# Shaping a nanobody against an Hsp90 activator homologue

The target is the Activator of Hsp90 ATPase homologue 1/2-like C-terminal domain-containing protein from Actinomycetota.

Target sequence: MTTSTLPTLRGTATVALPLARAFAFFTDSFGSWWPAAYHIGSAEMADAVVEPRVGGRWYERGVDGSECDWGRVLAWEPPHRLLLTWQINGHWQFDPDPRRASEIEIRFTAYTPEQTTVTLEHRHLDRLVDGRAIHDTIAERGGGWSTLLELFRRTAESAS

Starting nanobody, numbered sequentially along its chain: QVQLVESGGGLVQAGGSLRLSCAASGITISRSYMGWYRQAPGKERELVAGINAGSGSTYYADSVKGRFTISRDNAKNTVYLQMNSLKPEDTAVYYCAARGFGILAAKYWGQGTQVTVSS

The predicted pose of the binder on its target:
């Protein structure tokens, strides 16, 4: 039996940081490189956080102190791998049901001792309510995740 | 520059109807997620109806299902909210909102239009 699924969305960047520092900046400093305009909650975004543990939250905090969850940490394997759920559906609302969650895997691979390749795969968007609309919008615009990883790269290299 | 301009609000008796319009410029609504939010005094802004780009699939909050209908006219770049069987609890400022492409899309808001439902 064959099920219809949406293609995996991908991004990549190579950042001039050693492996462990690239992982740490991506995670510990998540809110420093994630664009504030790219948020889900109703209030302007003041911060975005990835909690450093399996079962941790991935969420934003608004300037009014409100919080809006984006997903959960499924795997926390420094310095090589982060697996998150993305639980924001095609109507831009958090869906707490993990059976309807898409998944984002970020891998960190040493390219040289001073450079790290970061790869991102966003999978299972078809699990989200109306996830094809999100998938096709990201794919049509041609660089949602690669554009974000380029911002990560520039921010990380400027901070070092 | 993105602008969203709501109109069609007003005072109406319970059981009545209103049609809200949201005229968009600087963004193409057929390629955007479009939504109607409302905010009553002292409450958080809530999504009451939404319509996806592409598929055109719709969402309705449970409190308005069967009474409200979101639609769009791509040629006029305008989104509508037909509000039937209005209740005093529907009293709020209604905001049109848009998100451009992708999960990275910036959110844009209109200035809002007041809807008041008298008992």
């Amino acid at each position: 039996m064959t099920t219809s699924t949406l293609p995996t969305l991908r991004g990549t960047a190579t950042v001039a940081l050693p492996l462990a520092r690239a992982f740490a900046f991506f995670t510990d400093s998540f809110g420093s490189w994630w664009p504030a305009a790219y948020h889900i909650g109703s209030a302007e975004m003041a911060d975005a956080v990835v909690e450093p543990r399996v079962g941790g939250r991935w969420y934003e905090r608004g300037v009014d102190g409100s919080e809006c969850d984006w997903g959960r940490v499924l795997a926390w394997e420094p310095p090589h791998r982060l697996l998150l759920t993305w639980q924001i559906n095609g109507h831009w609302q958090f869906d707490p049901d993990p059976r309807r969650a898409s998944e984002i895997e970020i891998r960190f691979t040493a390219y040289t001792p001073e450079q790290t390749t970061v790869t991102l795969e966003h999978r299972h968007l078809d699990r989200l309510v109306d996830g094809r609309a999100i998938h096709d919008t990201i794919a049509e615009r041609g660089g949602g995740w690669s554009t974000l990883l380029e911002l990560f790269r520039r921010t990380a290299e400027s901070a070092s | 520059q993105v602008q969203l301009v709501e109109s069609g609000g007003g005072l109406v008796q319970a059981g009545g109807s209103l049609r809200l319009s949201c005229a968009a410029s600087g963004i193409t609504i057929s390629r955007s997620y479009m939504g109607w939010y409302r905010q009553a005094p002292g409450k958080e802004r809530e999504l009451v109806a939404g319509i996806n780009a592409g598929s055109g699939s719709t969402y309705y909050a449970d409190s308005v299902k069967g009474r409200f209908t979101i639609s769009r006219d791509n040629a006029k770049n305008t989104v509508y909210l037909q509000m039937n069987s209005l209740k005093p609890e529907d009293t709020a400022v209604y905001y049109c909102a848009a998100r451009g492409f992708g999960i990275l899309a910036a959110k844009y808001w209109g200035q809002g239009t007041q809807v008041t439902v008298s008992s």

None of these binders has been made or tested; all structures and binding effects are predictions.

## Round 1

Q: In the binder's CDR3, F101 rests against target R141, and I103 against target I138 and W145. Do F101->D and I103->F leave the target bound more firmly in the prediction?

A: Yes, modelled binding is firmer, making this design the incumbent. D101 forms a salt bridge with R141, while F103 additionally reaches target W86, W92 and T137. Charge pairing, broader nonpolar contact or both may help.

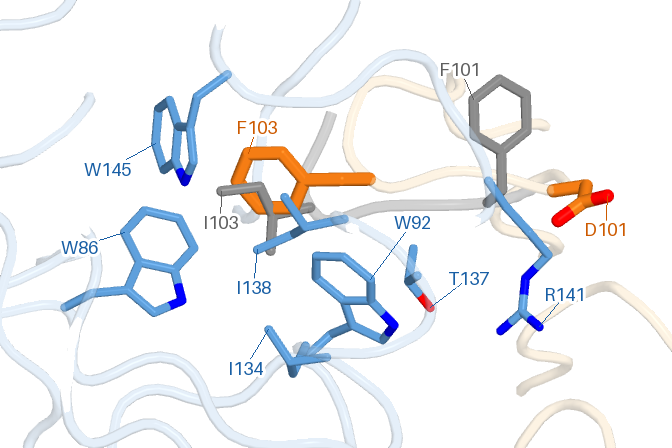
I103->F and F101->D, with old side chains gray, new ones orange, and target residues including W92, I138 and R141 blue. Each close-up shows one of several predicted models, with close polar atoms joined by dashes; a bond that most other predictions lack is treated as absent in the text.

## Round 2

Q: Binder Y33 hydrogen-bonds to target H91, binder R99 to the target's H39 backbone, and both touch target W92. With Y33->W and R99->P, would predicted binding suffer?

A: Yes, it is expected to suffer badly, so the incumbent stays. No reliable bound structure emerges, leaving no contacts to explain the loss.

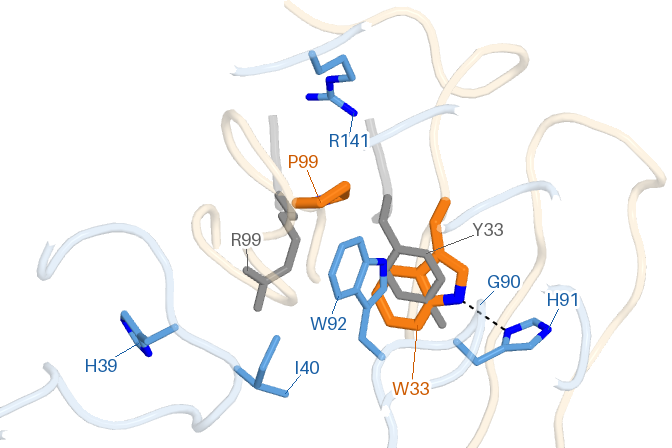
Y33->W and R99->P with target H39, H91 and W92.

## Round 3

Q: Binder N52 and R99 hydrogen-bond to the target backbone at G90 and H39, respectively. What happens to computed affinity with N52->H and R99->F?

A: Computed affinity falls, and neither replacement is kept. H52 bonds to target D130, while F99 touches only target W92. Losing the backbone bonds may outweigh that gain.

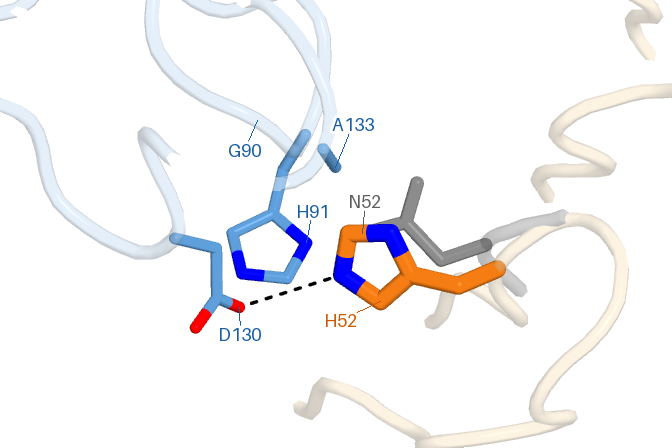
N52->H beside target G90, H91 and D130.

## Round 4

Q: Binder R99 bonds to the target's H39 backbone, and binder D101 pairs with target R141. Are R99->K and D101->F predicted to hold the target more firmly?

A: No, the predicted hold is weaker, and the incumbent stands. K99 retains target W92 but misses the backbone, and F101 finds no lasting partner. Either lost polar interaction could be responsible.

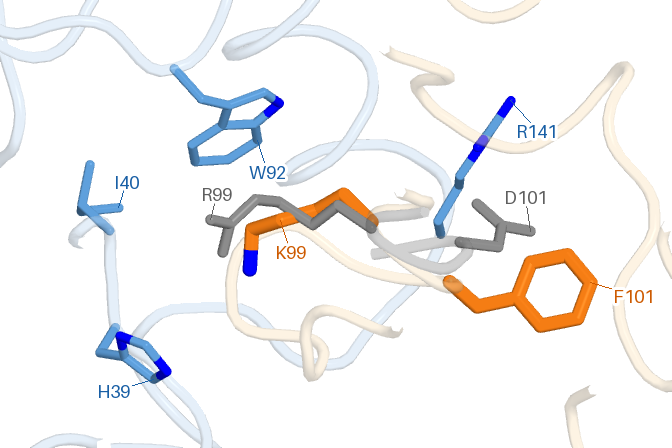
R99->K and D101->F near target H39, W92 and R141.

## Round 5

Q: Binder F103 nestles among target W86, W92, T137, I138 and W145. If F103->H were made, would modelled binding suffer?

A: Yes, modelled binding suffers, so phenylalanine stays. H103 shifts to target Y38 and G142, and binder D101 loses its salt bridge. A polar ring probably suits this largely hydrophobic pocket less well.

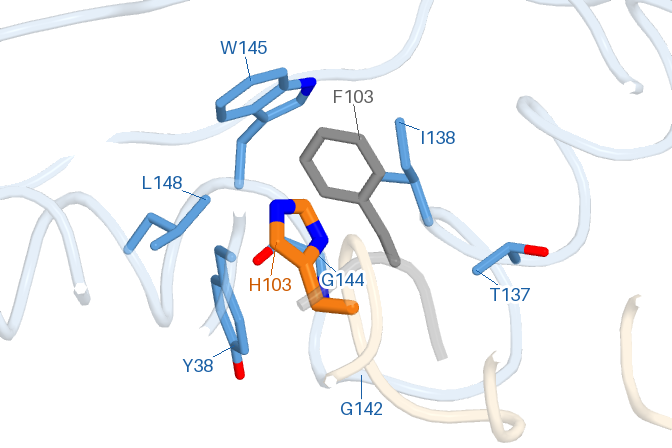
F103->H among target Y38, I138, G142 and W145.

## Round 6

Q: In the binder's CDR2, N52 hydrogen-bonds to the target's G90 backbone, and S57 to target D130. How does predicted affinity respond to N52->T and S57->N?

A: Predicted affinity rises, and both replacements join the incumbent. T52 leans on target A133, while N57 keeps the D130 bond and also lies against that residue. A closer fit at either position may explain the gain.

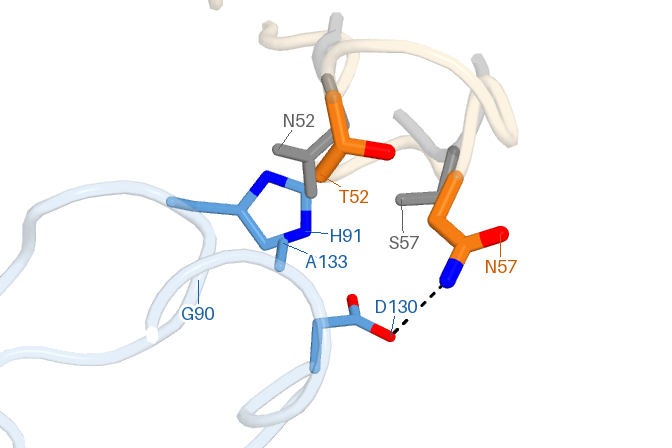
N52->T and S57->N beside target G90, D130 and A133.

## Round 7

Q: Binder T52 touches target A133, while binder Y59 lies against target H91 and hydrogen-bonds to target Q93. Do T52->S and Y59->A tighten the modelled grip?

A: No, the modelled grip loosens, and both are dropped. S52 has no stable contact, and A59 reaches only H91. The shorter side chains seem to leave useful surface uncovered.

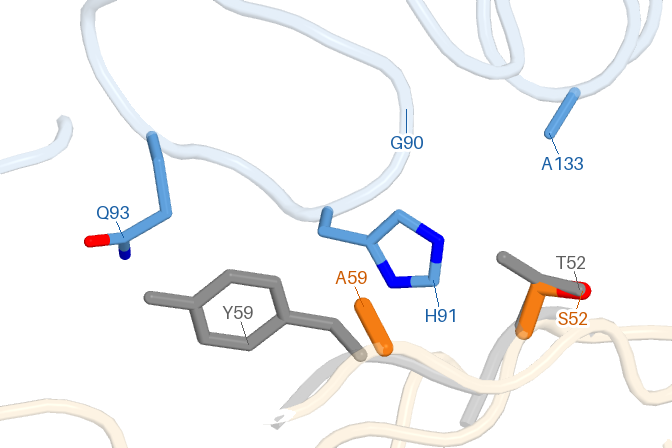
Y59->A and T52->S near target H91, Q93 and A133.

## Round 8

Q: Binder F103 now sits against target I138 and W145. Would F103->T harm predicted binding?

A: No, predicted binding holds about steady, and the incumbent is unchanged. T103 meets target Y38 and L148 and bonds to Y38 through its backbone, while binder L104 takes over I138. This rearrangement may compensate for the missing ring.

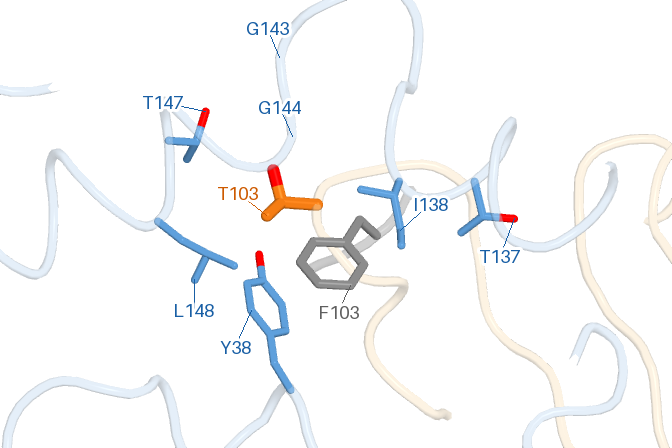
F103->T among target Y38, I138 and L148.

## Round 9

Q: Binder I29, in CDR1, makes no lasting target contact, and binder A105, in CDR3, grazes target Y38. What happens to computed affinity with I29->V and A105->G?

A: Computed affinity rises, and both are carried forward. V29 still lacks a partner and G105 merely brushes target A37, but binder F103 gains target Y38. Glycine may let the loop settle differently, though the replaced residues' own contacts explain little.

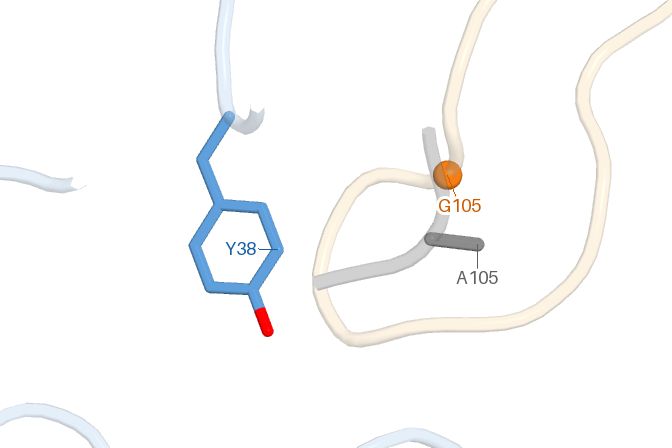
A105->G beside target Y38.

## Round 10

Q: Binder R99 now hydrogen-bonds to the target backbone at H39 and I40 and leans on target W92. Is R99->F alone expected to bind more firmly?

A: No, it is expected to bind less firmly, so arginine remains. F99 preserves the W92 contact, but its ring cannot donate those hydrogen bonds, which is the likely cost.

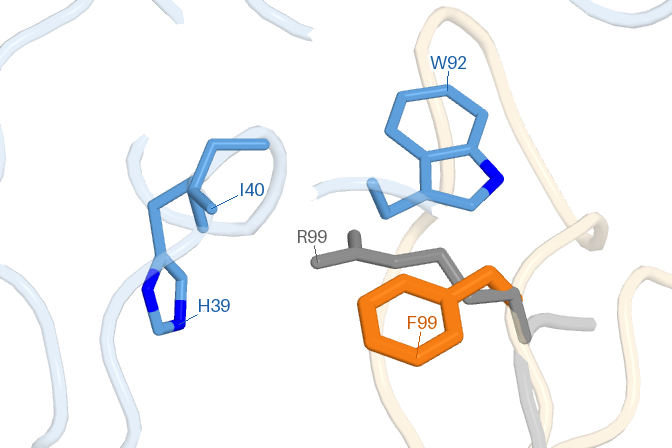
R99->F with target H39, I40 and W92.

## Round 11

Q: Binder F103 now contacts target W34, Y38, I138, G144, W145 and L148, and binder G105 skims target A37. Would predicted binding suffer with F103->I and G105->T?

A: Yes, predicted binding suffers, and neither is adopted. I103 reaches only target W86, I138 and W145, while T105 hardly engages. A less filled pocket or a stiffer loop could be the cause.

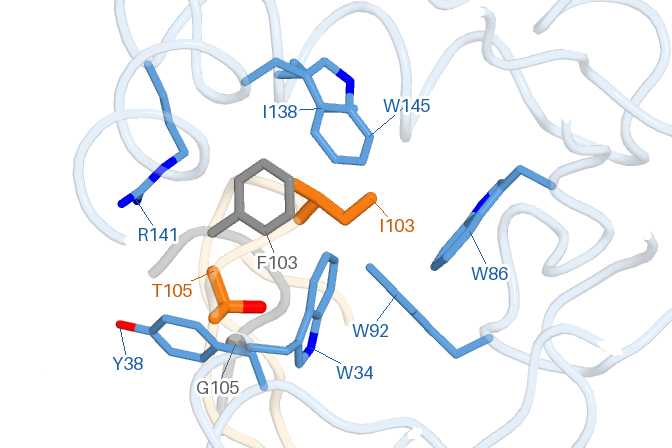
F103->I and G105->T among target Y38, W86, I138 and W145.

## Round 12

Q: In the binder's CDR2, G50 brushes target H91 and T52 rests on target A133. What do G50->L and T52->N do to modelled affinity?

A: Modelled affinity falls sharply, and the incumbent stays. L50 presses on H91, N52 grazes target G90, and binder Y33 leaves target H91 and W92 for A133 and R141. Leucine's bulk may displace the tyrosine, though its effect is not isolated.

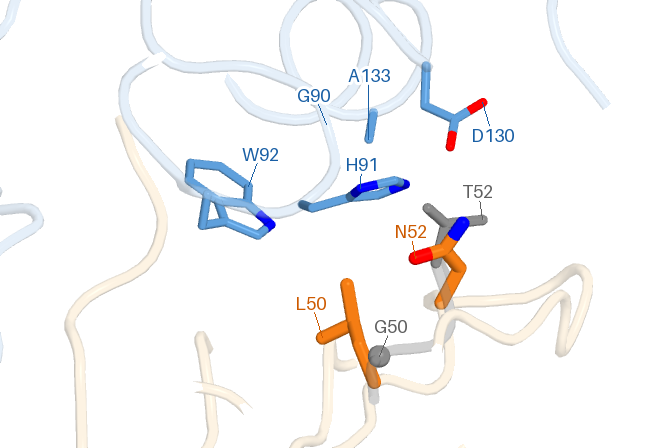
T52->N and G50->L near target G90, H91 and A133.

## Round 13

Q: Binder Y59 spans target H91 and Q93, while binder D101 now only grazes target R141. Do Y59->V and D101->E give firmer predicted binding?

A: No, predicted binding weakens, and both are set aside. V59 keeps H91 but loses Q93, and E101 still scarcely meets R141. Valine's shorter reach is a plausible cause.

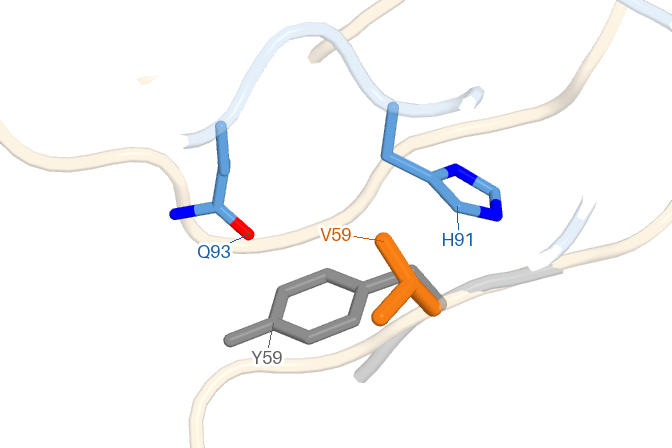
Y59->V beside target H91 and Q93.

## Round 14

Q: Binder K107, in CDR3, lightly touches target I40, G41 and S42. If K107->L were made, would computed binding suffer?

A: No, computed binding actually improves, giving a new incumbent. L107 settles against target H39, and binder framework residue R45 meets target S42. A compact nonpolar side chain may fit this loop better than flexible, charged lysine.

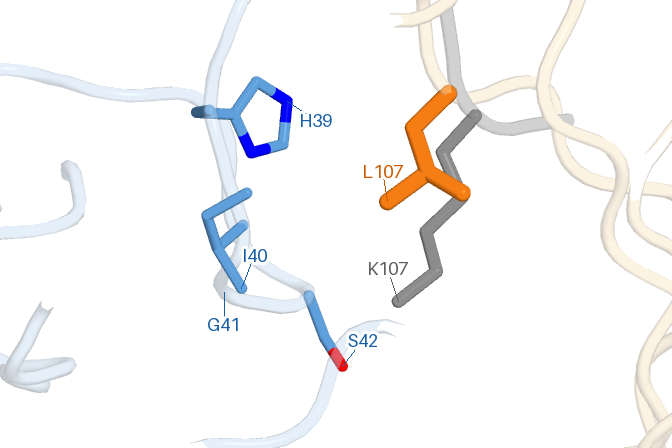
K107->L along target H39, I40, G41 and S42.

## Round 15

Q: Binder F103 occupies the pocket lined by target W34, Y38, I138 and W145. What happens to predicted affinity with F103->Y?

A: Predicted affinity falls, so phenylalanine is retained. Y103 touches target Y38, G142 and L148 but loses W34, I138 and W145. The added hydroxyl may be hard to bury.

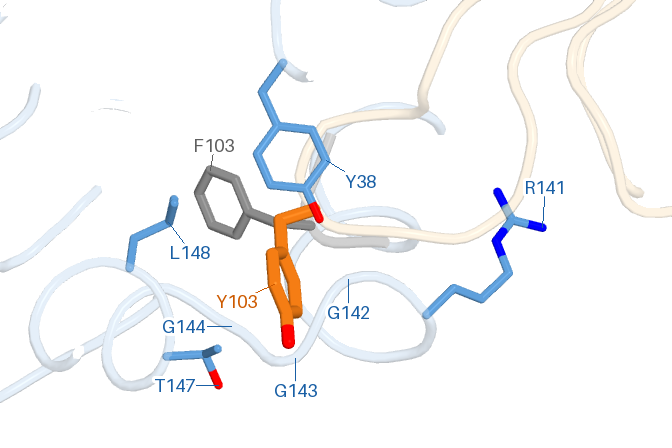
F103->Y near target Y38, G142 and L148.

## Round 16

Q: In the binder's CDR1, the R31 backbone bonds to target R141, while Y33 bonds to target H91 and touches target W92. Do R31->D and Y33->V strengthen modelled binding?

A: No, modelled binding is far weaker, and the incumbent stands. D31 keeps the backbone bond, but V33 retains only W92. Losing H91 is a likely cause, although the charge reversal may contribute.

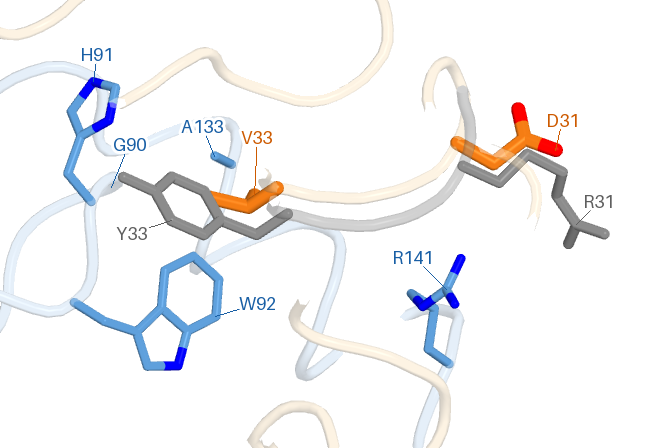
Y33->V and R31->D with target H91, W92 and R141.

## Round 17

Q: Binder R99 still links the target's H39 and I40 backbone with target W92. Would R99->I hurt predicted binding?

A: Yes, predicted binding suffers, and arginine stays. I99 contacts only W92, again suggesting that nonpolar contact cannot replace the backbone bonds.

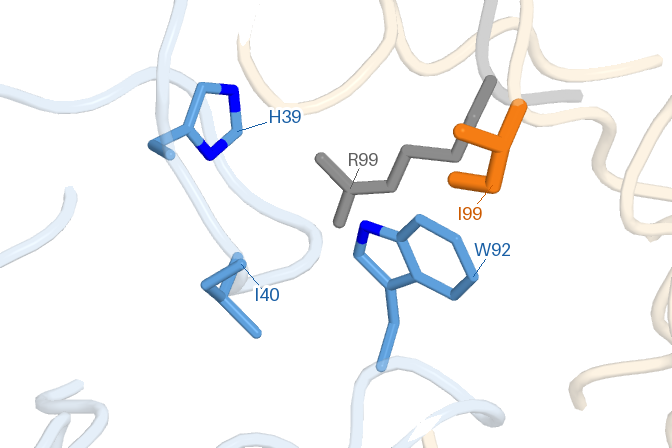
R99->I beside target H39, I40 and W92.

## What the predictions favor

The best design is the incumbent from round 14, predicted to bind far better than the start. It carries I29->V, N52->T, S57->N, F101->D, I103->F, A105->G and K107->L.

Final sequence: QVQLVESGGGLVQAGGSLRLSCAASGITVSRSYMGWYRQAPGKERELVAGITAGSGNTYYADSVKGRFTISRDNAKNTVYLQMNSLKPEDTAVYYCAARGDGFLGALYWGQGTQVTVSS

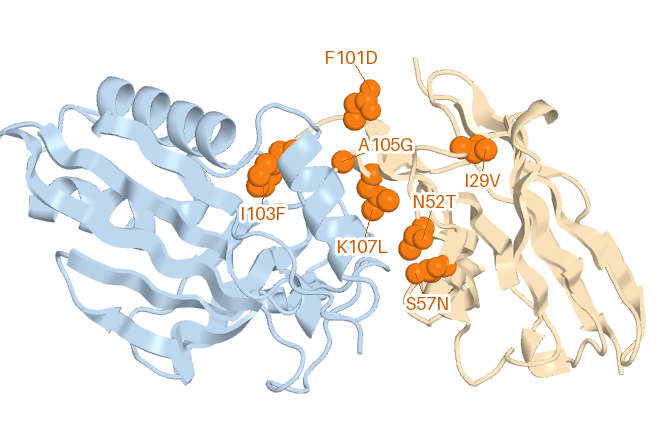
The final complex, with the target pale blue, the binder pale orange and side chains that differ from the start as orange spheres.

In the binder's CDR3, the predictions favor arginine at 99 to hydrogen-bond with the target's H39 and I40 backbone, with leucine at 107 alongside. Binder F103 and L104 fill the hydrophobic pocket around target Y38, I138 and W145. Threonine is tolerated at 103 in the design where it is tried, whereas histidine and tyrosine fare worse.

Around target H91, W92 and Q93, the models favor binder tyrosines at 33 and 59, which combine ring contact with hydrogen bonding, and glycine at 50. They also favor binder D101 facing target R141, T52 and N57 facing target A133 and D130, and binder V29 and G105, though these gains all come from paired replacements.

The predictions argue against replacing binder R99, even with lysine, or shortening binder Y59. Above all, they disfavor replacing or displacing binder Y33, a feature of every large predicted loss.